A phenylalanine on an exposed strand marks the binding site on wheat peroxisome biogenesis protein 22, with an acidic helix on one side and a more hydrophobic helix on the other. The binder designed against it was a nanobody. All structures and binding outcomes described here were predicted by computation, and none came from an assay.

Target: MWEELFQVTCRLLGVILEETTPEELQNHVTVKPSVLEVLLEIAKICDVYLMEHVLDDESEEKVLSALSEAGLFTSGGLVREKVLFCSTEIGRTSFVRQLEPDWHIDSSPEIVHQLSVRLKRAVAW

Starting nanobody: QVQLQESGGGLVQAGGSLRLSCAKSGRGIIFSAMGWFRQAPGKEREFVAAIRWDDDSTNYADSVKGRFTILRDKGMNTAYLQMNSLEPEDTAVYYCAASYRLRLSSDEALFWGQGTQVTVSS

Predicted complex (target, then binder):
């Protein structure tokens, strides 16, 4: 290994998933195919963590099932252990602050603004 | 690499108390849930208690409710199990477990400690 991997954290809602609210995840989970392809290419050269706030255990299972069915975990580079769930909205930013990634991708402009003071890069979607 | 290390086990008389701790070491990945399982000789590993990191909600096995309390340290990935009113039936190896899942079950735990022996003498 000639250099450390660039670490990226990424929100699911509104970025990788069509759904934009935790409530929607109680009913259905739809992966964006074109975003998934980009993510898999990024995962070849970056250390990628995915994260989201969910309202219940069923939503967590639905998200993991949808990601698995879309092929996220079969190509290498991305593993189930790096998909993080939290029970509060603030929990997502807590993951980011503790991981201290090189880049964070989020669908919330407010979260991107808050994190940009502390991270090398935070990018709104 | 993330590692979990238990401490606080030992020998105690019935009616006594022990406090177990579980500390994360290695480069920092936070967990959504941490907790404890135990395995007595000749029995299957069973759930004891779990705590969710971001809202402090707790869950306990019926056999320990009212006697055991799970706690966490603010600002660190450290969980504690306060065990009061210990009984000989609590004798087991206690394992710390952690997960990025909100539910902590034996199938969903991603990381396990090495185990610490708790022996309750009559």
């Amino acid at each position: 290994m000639w250099e450390e991997l660039f670490q990226v954290t990424c929100r699911l809602l509104g970025v990788i998933l069509e759904e934009t609210t935790p409530e929607e995840l109680q009913n259905h989970v739809t992966v964006k195919p074109s975003v998934l392809e980009v993510l898999l290419e990024i995962a070849k050269i970056c250390d990628v963590y995915l994260m989201e706030h969910v309202l219940d255990d069923e939503s967590e299972e639905k998200v993991l099932s949808a990601l698995s069915e879309a092929g996220l975990f079969t190509s290498g580079g991305l593993v189930r252990e790096k998909v993080l769930f939290c029970s509060t909205e603030i929990g997502r930013t807590s993951f980011v602050r503790q991981l201290e990634p090189d880049w964070h991708i989020d669908s919330s402009p407010e979260i991107v603004h808050q994190l940009s003071v502390r991270l090398k890069r935070a990018v709104a979607w | 690499q993330v590692q979990l290390q238990e401490s606080g086990g030992g020998l105690v008389q019935a009616g006594g108390s022990l406090r177990l701790s579980c500390a994360k070491s290695g480069r920092g990945i936070i967990f959504s849930a941490m907790g404890w399982f135990r395995q007595a000789p000749g029995k299957e590993r069973e759930f004891v208690a779990a705590i969710r990191w971001d809202d402090d909600s707790t869950n306990y096995a019926d056999s320990v409710k009212g006697r055991f309390t799970i706690l966490r340290d603010k600002g660190m990935n450290t969980a504690y199990l306060q065990m009061n009113s210990l009984e000989p039936e609590d004798t087991a190896v206690y394992y710390c477990a952690a997960s990025y899942r909100l539910r902590l079950s034996s199938d969903e735990a991603l990381f396990w400690g090495q185990g610490t022996q708790v022996t309750v003498s009559s």

Residues are numbered sequentially along each chain, without an antibody numbering scheme. Initially, the binder's Y100, in CDR3, paired backbone to backbone with that phenylalanine, F85. CDR1 reached the target's Q98 and L99, while CDR2 met its S87, T88 and D57. Each round mutated the best design so far, the incumbent.

Round 1 introduced I29P/I30T/L102I. In CDR1, I29 had rested on the target's L99 and I30 on Q98, while L102 in CDR3 lay against target residues F85, C86 and S87. The modelled interface improved greatly, and all three mutations were kept. P29 touched the target's F95, Q98 and L99, T30 hydrogen-bonded to Q98, and I102 reached V54 and D56 in place of S87. Closer packing and a polar partner for the glutamine probably helped, though the credit cannot be divided.

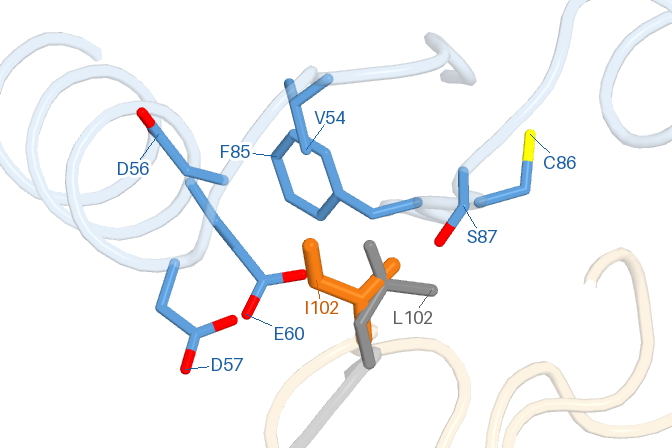
L102I is shown with the old side chain in gray, the new one in orange and target residues, including V54, D56, F85 and C86, in blue. Only one of the repeated predictions is pictured each time, with dashes for its possible hydrogen bonds; the discussion ignores those that don't recur across predictions.

Round 2 tried D54K/R101Y/F111Y. The binder's D54 had hydrogen-bonded to the target's S87–T88 loop, R101 had contacted target residues E60, L64 and F85 and the backbone of R80 and V83, and F111 had grazed E81. The variant was predicted to bind far worse and could not be placed reliably. Lysine cannot accept hydrogen bonds as aspartate does, and tyrosine lacks arginine's charge, so either might have been responsible.

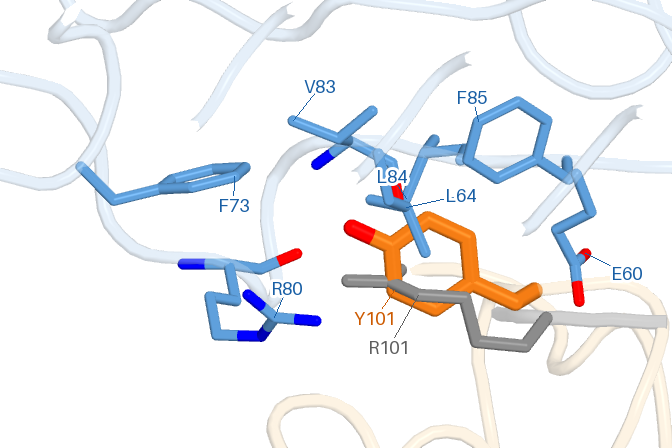
R101Y is overlaid on the earlier design's pose, near the target's E60, L64 and F85.

In round 3, T30S/S99T/I102L altered the binder's hydrogen-bonding partner for Q98, a CDR3 serine with no lasting contact, and the isoleucine against the target's V54, D56, F85 and C86. The modelled interface deteriorated, and the incumbent stood. S30 kept its hydrogen bonds and T99 remained out of contact, but L102 traded the target's D56 for S87, and the binder's R103 lost a backbone hydrogen bond to E60. Isoleucine's branching may have fitted better.

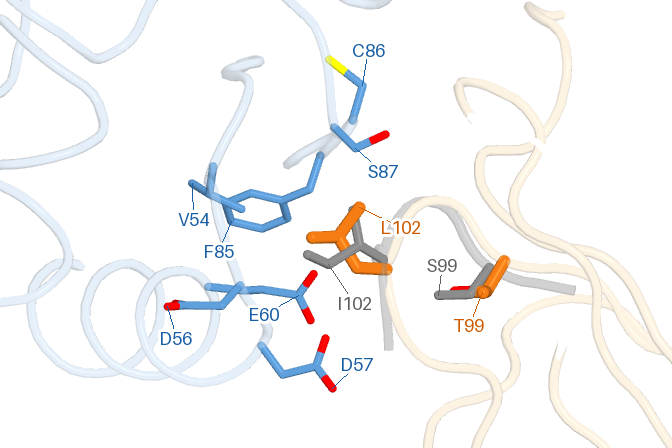
I102L and S99T are shown with target residues including V54, D56, E60 and S87.

Round 4 made the single mutation R52P, at a CDR2 arginine that had formed a salt bridge with the target's D57. It was computed to be strongly unfavorable. Proline made no stable contact, and the binder's Y100 lost the target's F95, although R101 gained salt bridges to E60 and E61. Besides removing a charge, proline may have distorted the backbone leading into CDR2.

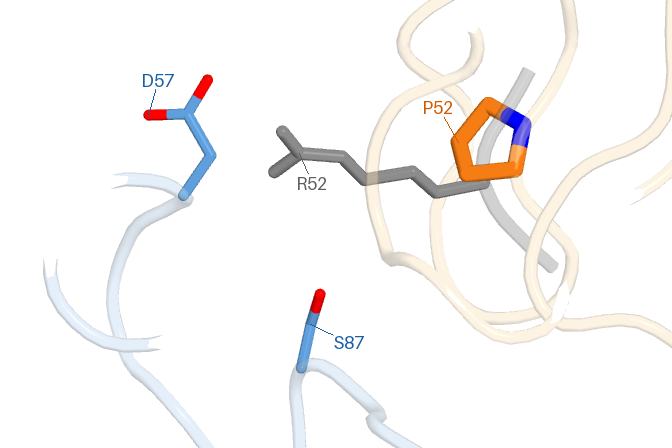
R52P is shown beside the target's D57 and S87.

Round 5 combined R27K/Y100L/I102W. The binder's R27 had paired with the target's E4, Y100 had covered L84 and F95, and I102 had sat against V54 and C86. Predicted binding fell sharply, leaving no dependable model of the complex. Tryptophan may have been too large for its space, or leucine a poor substitute for the aromatic ring.

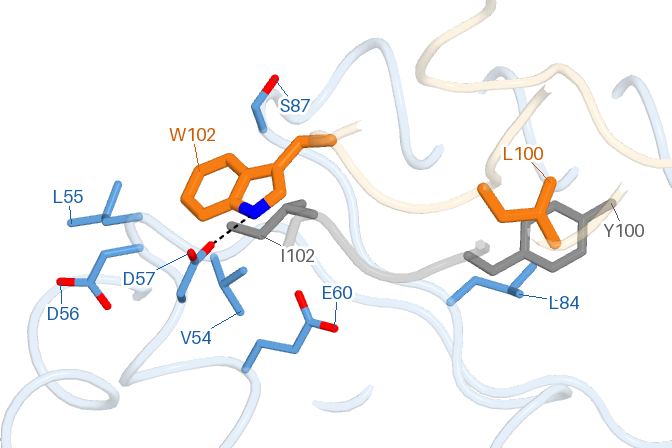
I102W and Y100L are shown with target residues including V54, D56 and L84.

Round 6 tested P29K/R52M/D54E, replacing the binder's proline against F95, Q98 and L99, its arginine paired with D57, and its aspartate at the S87–T88 loop. The set was computed to be highly unfavorable, and its placement on the target was uncertain. Plausibly, lysine suited the hydrophobic patch poorly, methionine could not pair with an acid, or glutamate was too long for the loop.

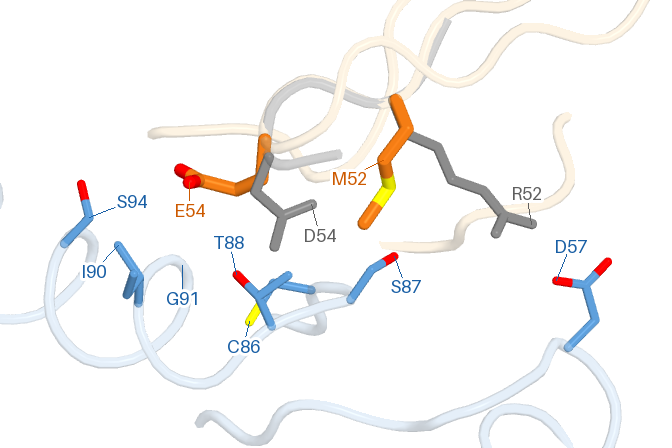
D54E and R52M are overlaid on the earlier design's pose, near the target's D57, S87 and T88.

Round 7 changed only the binder's isoleucine against target residues V54, D56, F85 and C86, through I102H. The variant was predicted to bind much worse, with no convincing docked position. A flat, polar ring probably fitted badly where a compact aliphatic side chain had been.

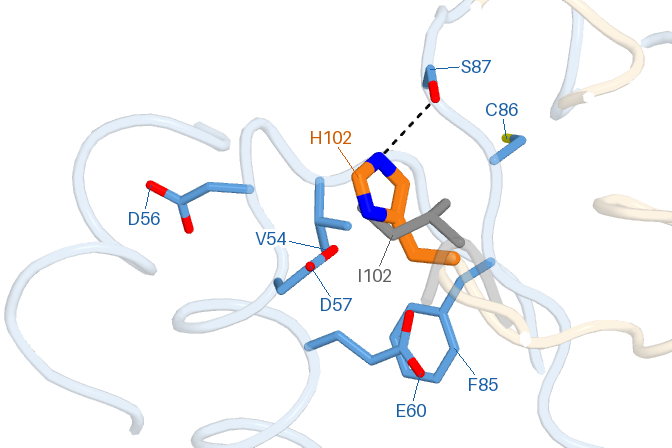
I102H is shown among target residues including V54, D56, F85 and C86.

Round 8 brought F31P/R103K/E108R. The binder's F31 and E108 had made no persistent contacts, while R103 had touched the target's D57 and hydrogen-bonded to E60 through its backbone. The modelled interface improved, and this variant became the incumbent. P31 stayed out of contact, but K103 formed a salt bridge with the target's D57, R108 with D57 and E61, and R101 with E60 and E61. The binder's R52 lost its bridge to D57, suggesting that this pairing was replaceable. Charge reversal opposite the acidic helix was the likeliest benefit, though it was not tested alone.

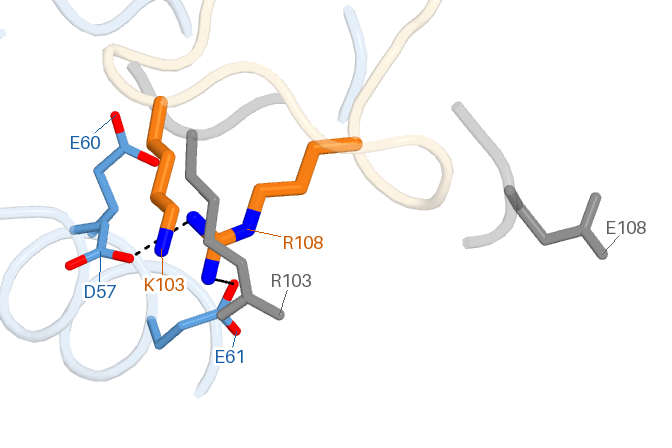
R103K and E108R are shown facing the target's D57, E60 and E61.

In round 9, L110H replaced a CDR3 leucine that leaned on the target's E81. Predicted binding was essentially unchanged, and the incumbent stayed. Histidine made the same contact, which suggested that this position asked little of its side chain.

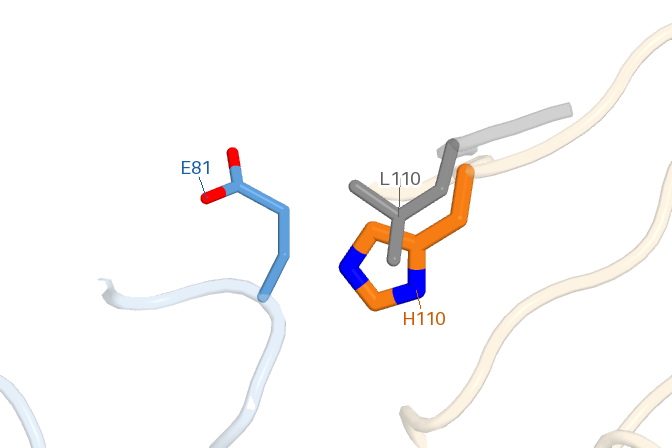
L110H is shown next to the target's E81.

Round 10 applied R27K/P29G/R101S. The binder's R27 now only brushed the target's E4, P29 lay on F95, Q98 and L99, and R101 bridged E60 and E61. The modelled interface deteriorated severely, and no binding mode could be trusted. Glycine offered less surface than proline and serine could form no salt bridges, both likelier causes than the conservative change at position 27.

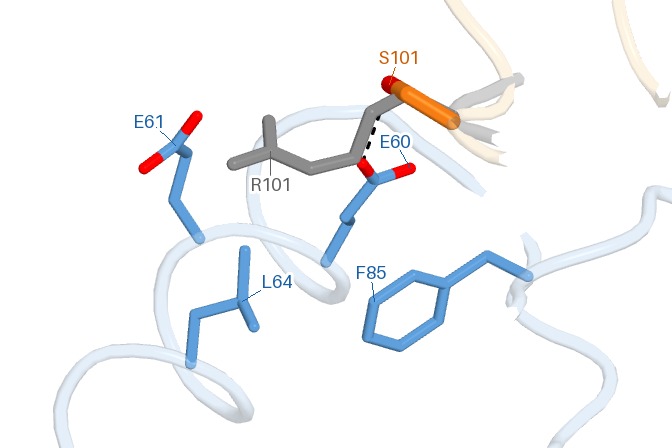
R101S is shown with the target's E60, E61, L64 and F85.

Round 11 made S105R, at a CDR3 serine with no regular contact. The mutation was computed to be favorable and was carried forward. R105 formed a salt bridge with the target's D57, while the binder's K103 gave up its own. Elsewhere, the binder's P29 gained the target's L84, I102 lost F85, and L110 lost E81. Another long, positive side chain apparently suited the acidic patch enough to outweigh these losses.

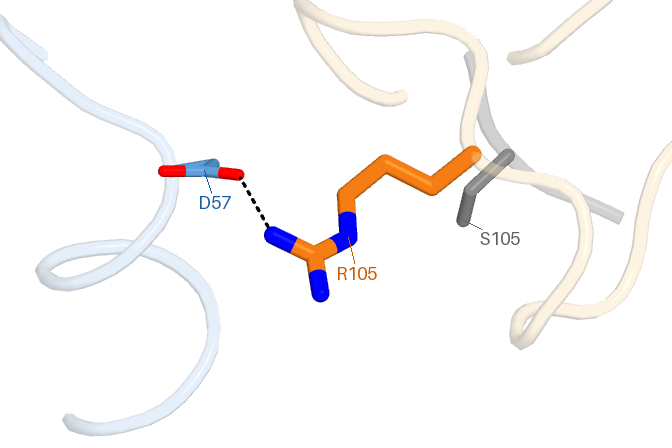
S105R is shown beside the target's D57.

Round 12 examined R101K/I102R/R108Y. The binder's two arginines had formed salt bridges with the target's E60 and E61, R108 also with D57, and I102 had touched V54, D56 and C86. Predicted binding was far worse. K101 hydrogen-bonded to the target's backbone at R80 and V83 in place of its salt bridges, and Y108 merely skimmed the glutamates. R102 made extensive contacts, including a bridge to D57, but these seemingly could not offset the lost pairings or the cost of enclosing a charge.

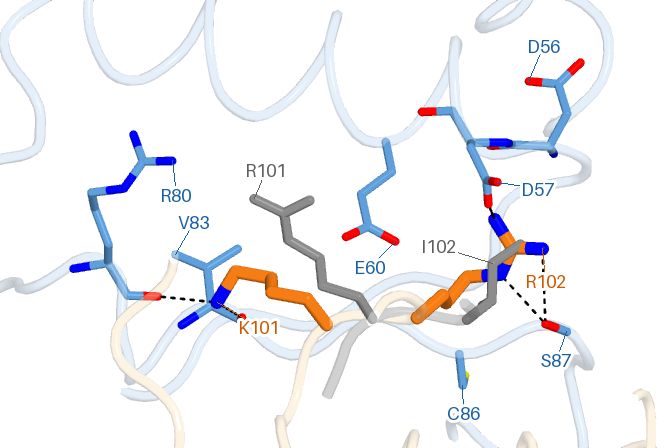
I102R and R101K are shown with target residues including D57, E60, R80 and V83.

Round 13 made R101N alone, at the binder's arginine that rested on F85 and bridged E60 and E61. The modelled interface deteriorated markedly. Asparagine retained contact with the target's E60 through a hydrogen bond, but reached neither E61 nor F85. The position appeared to need arginine's length and charge together.

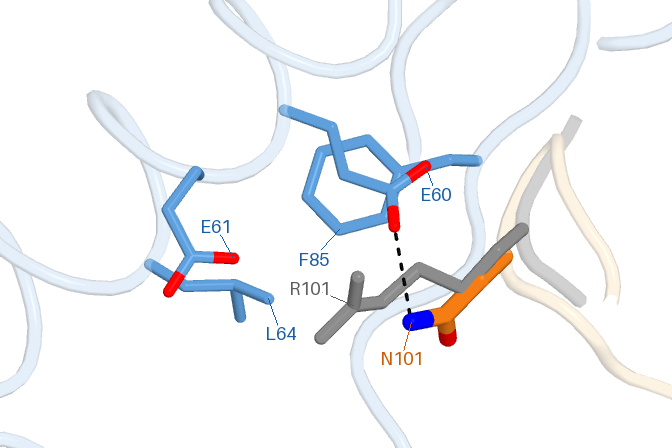
R101N is shown with the target's E60, E61, L64 and F85.

Round 14 tried I102L/R105T/R108E. The binder's I102 had contacted the target's V54, D56 and C86, R105 had paired with D57, and R108 with D57, E60 and E61. The combination was computed to be very unfavorable. L102 shifted toward the target's F85 and S87, T105 lost contact, and E108 sat near the like-charged E61, although it paired with R80. The binder's R101 also lost both salt bridges. Weaker charge complementarity was the probable main cause.

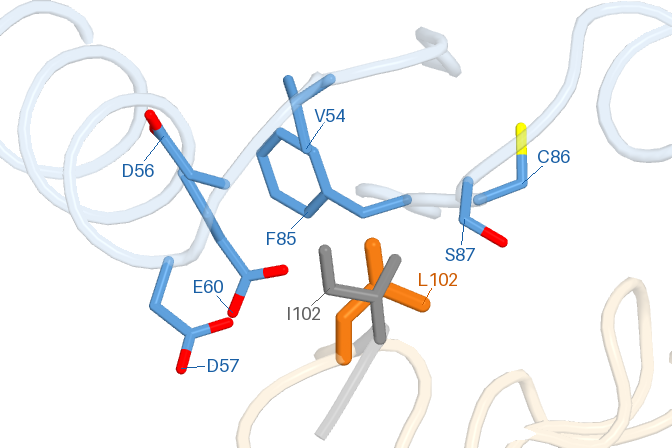
I102L is shown among target residues including V54, D56, F85 and S87.

Round 15 introduced G28R/W53H/R105Y. The binder's G28 had lightly touched the target's L99, W53 had lain on G91 and S94, and R105 had paired with D57. The variant was predicted to bind far worse. R28 only grazed the target's Y49, H53 scarcely reached S94, and Y105 offered D57 just a hydrogen bond. The binder's D54 also lost a hydrogen bond to T88. Both the smaller ring and the missing charge may have contributed.

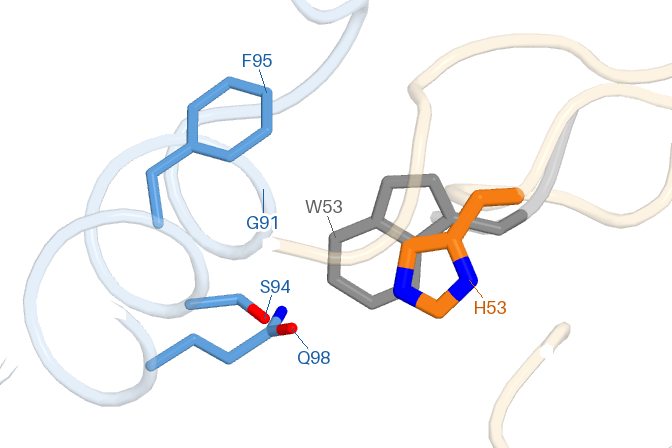
W53H is shown against the target's G91, S94, F95 and Q98.

The best design was therefore the incumbent from round 11, carrying I29P/I30T/F31P/L102I/R103K/S105R/E108R. Its interface was modelled with confidence, and it was predicted to bind far better than the starting nanobody.

Final nanobody: QVQLQESGGGLVQAGGSLRLSCAKSGRGPTPSAMGWFRQAPGKEREFVAAIRWDDDSTNYADSVKGRFTILRDKGMNTAYLQMNSLEPEDTAVYYCAASYRIKLRSDRALFWGQGTQVTVSS

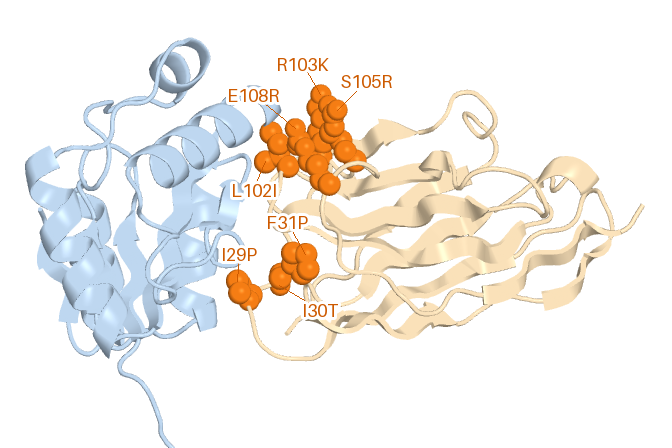
The final complex is shown with the target in pale blue, the binder in pale orange and side chains that differ from the start as orange spheres.

Overall, the predictions favored a positively charged CDR3 facing the target's D57, E60 and E61, with arginines at binder positions 101, 105 and 108. Single mutations supported the first two, while evidence for the third came from combinations. At binder position 102, they favored a compact hydrophobic residue, preferably isoleucine, against the target's V54 and C86.

The favored design also held the target's strand through the binder's aromatic Y100 and the hydrogen-bonding S32. Its P29 covered the hydrophobic patch at L84, F95 and L99, its small polar T30 bonded to Q98, its broad W53 lay on G91 and S94, and its short acidic D54 engaged the S87–T88 loop. None of these was varied alone. The predictions argued against proline at binder position 52, bulky or polar side chains at 102, a short neutral residue at 101, and negative charge opposite the acidic helix.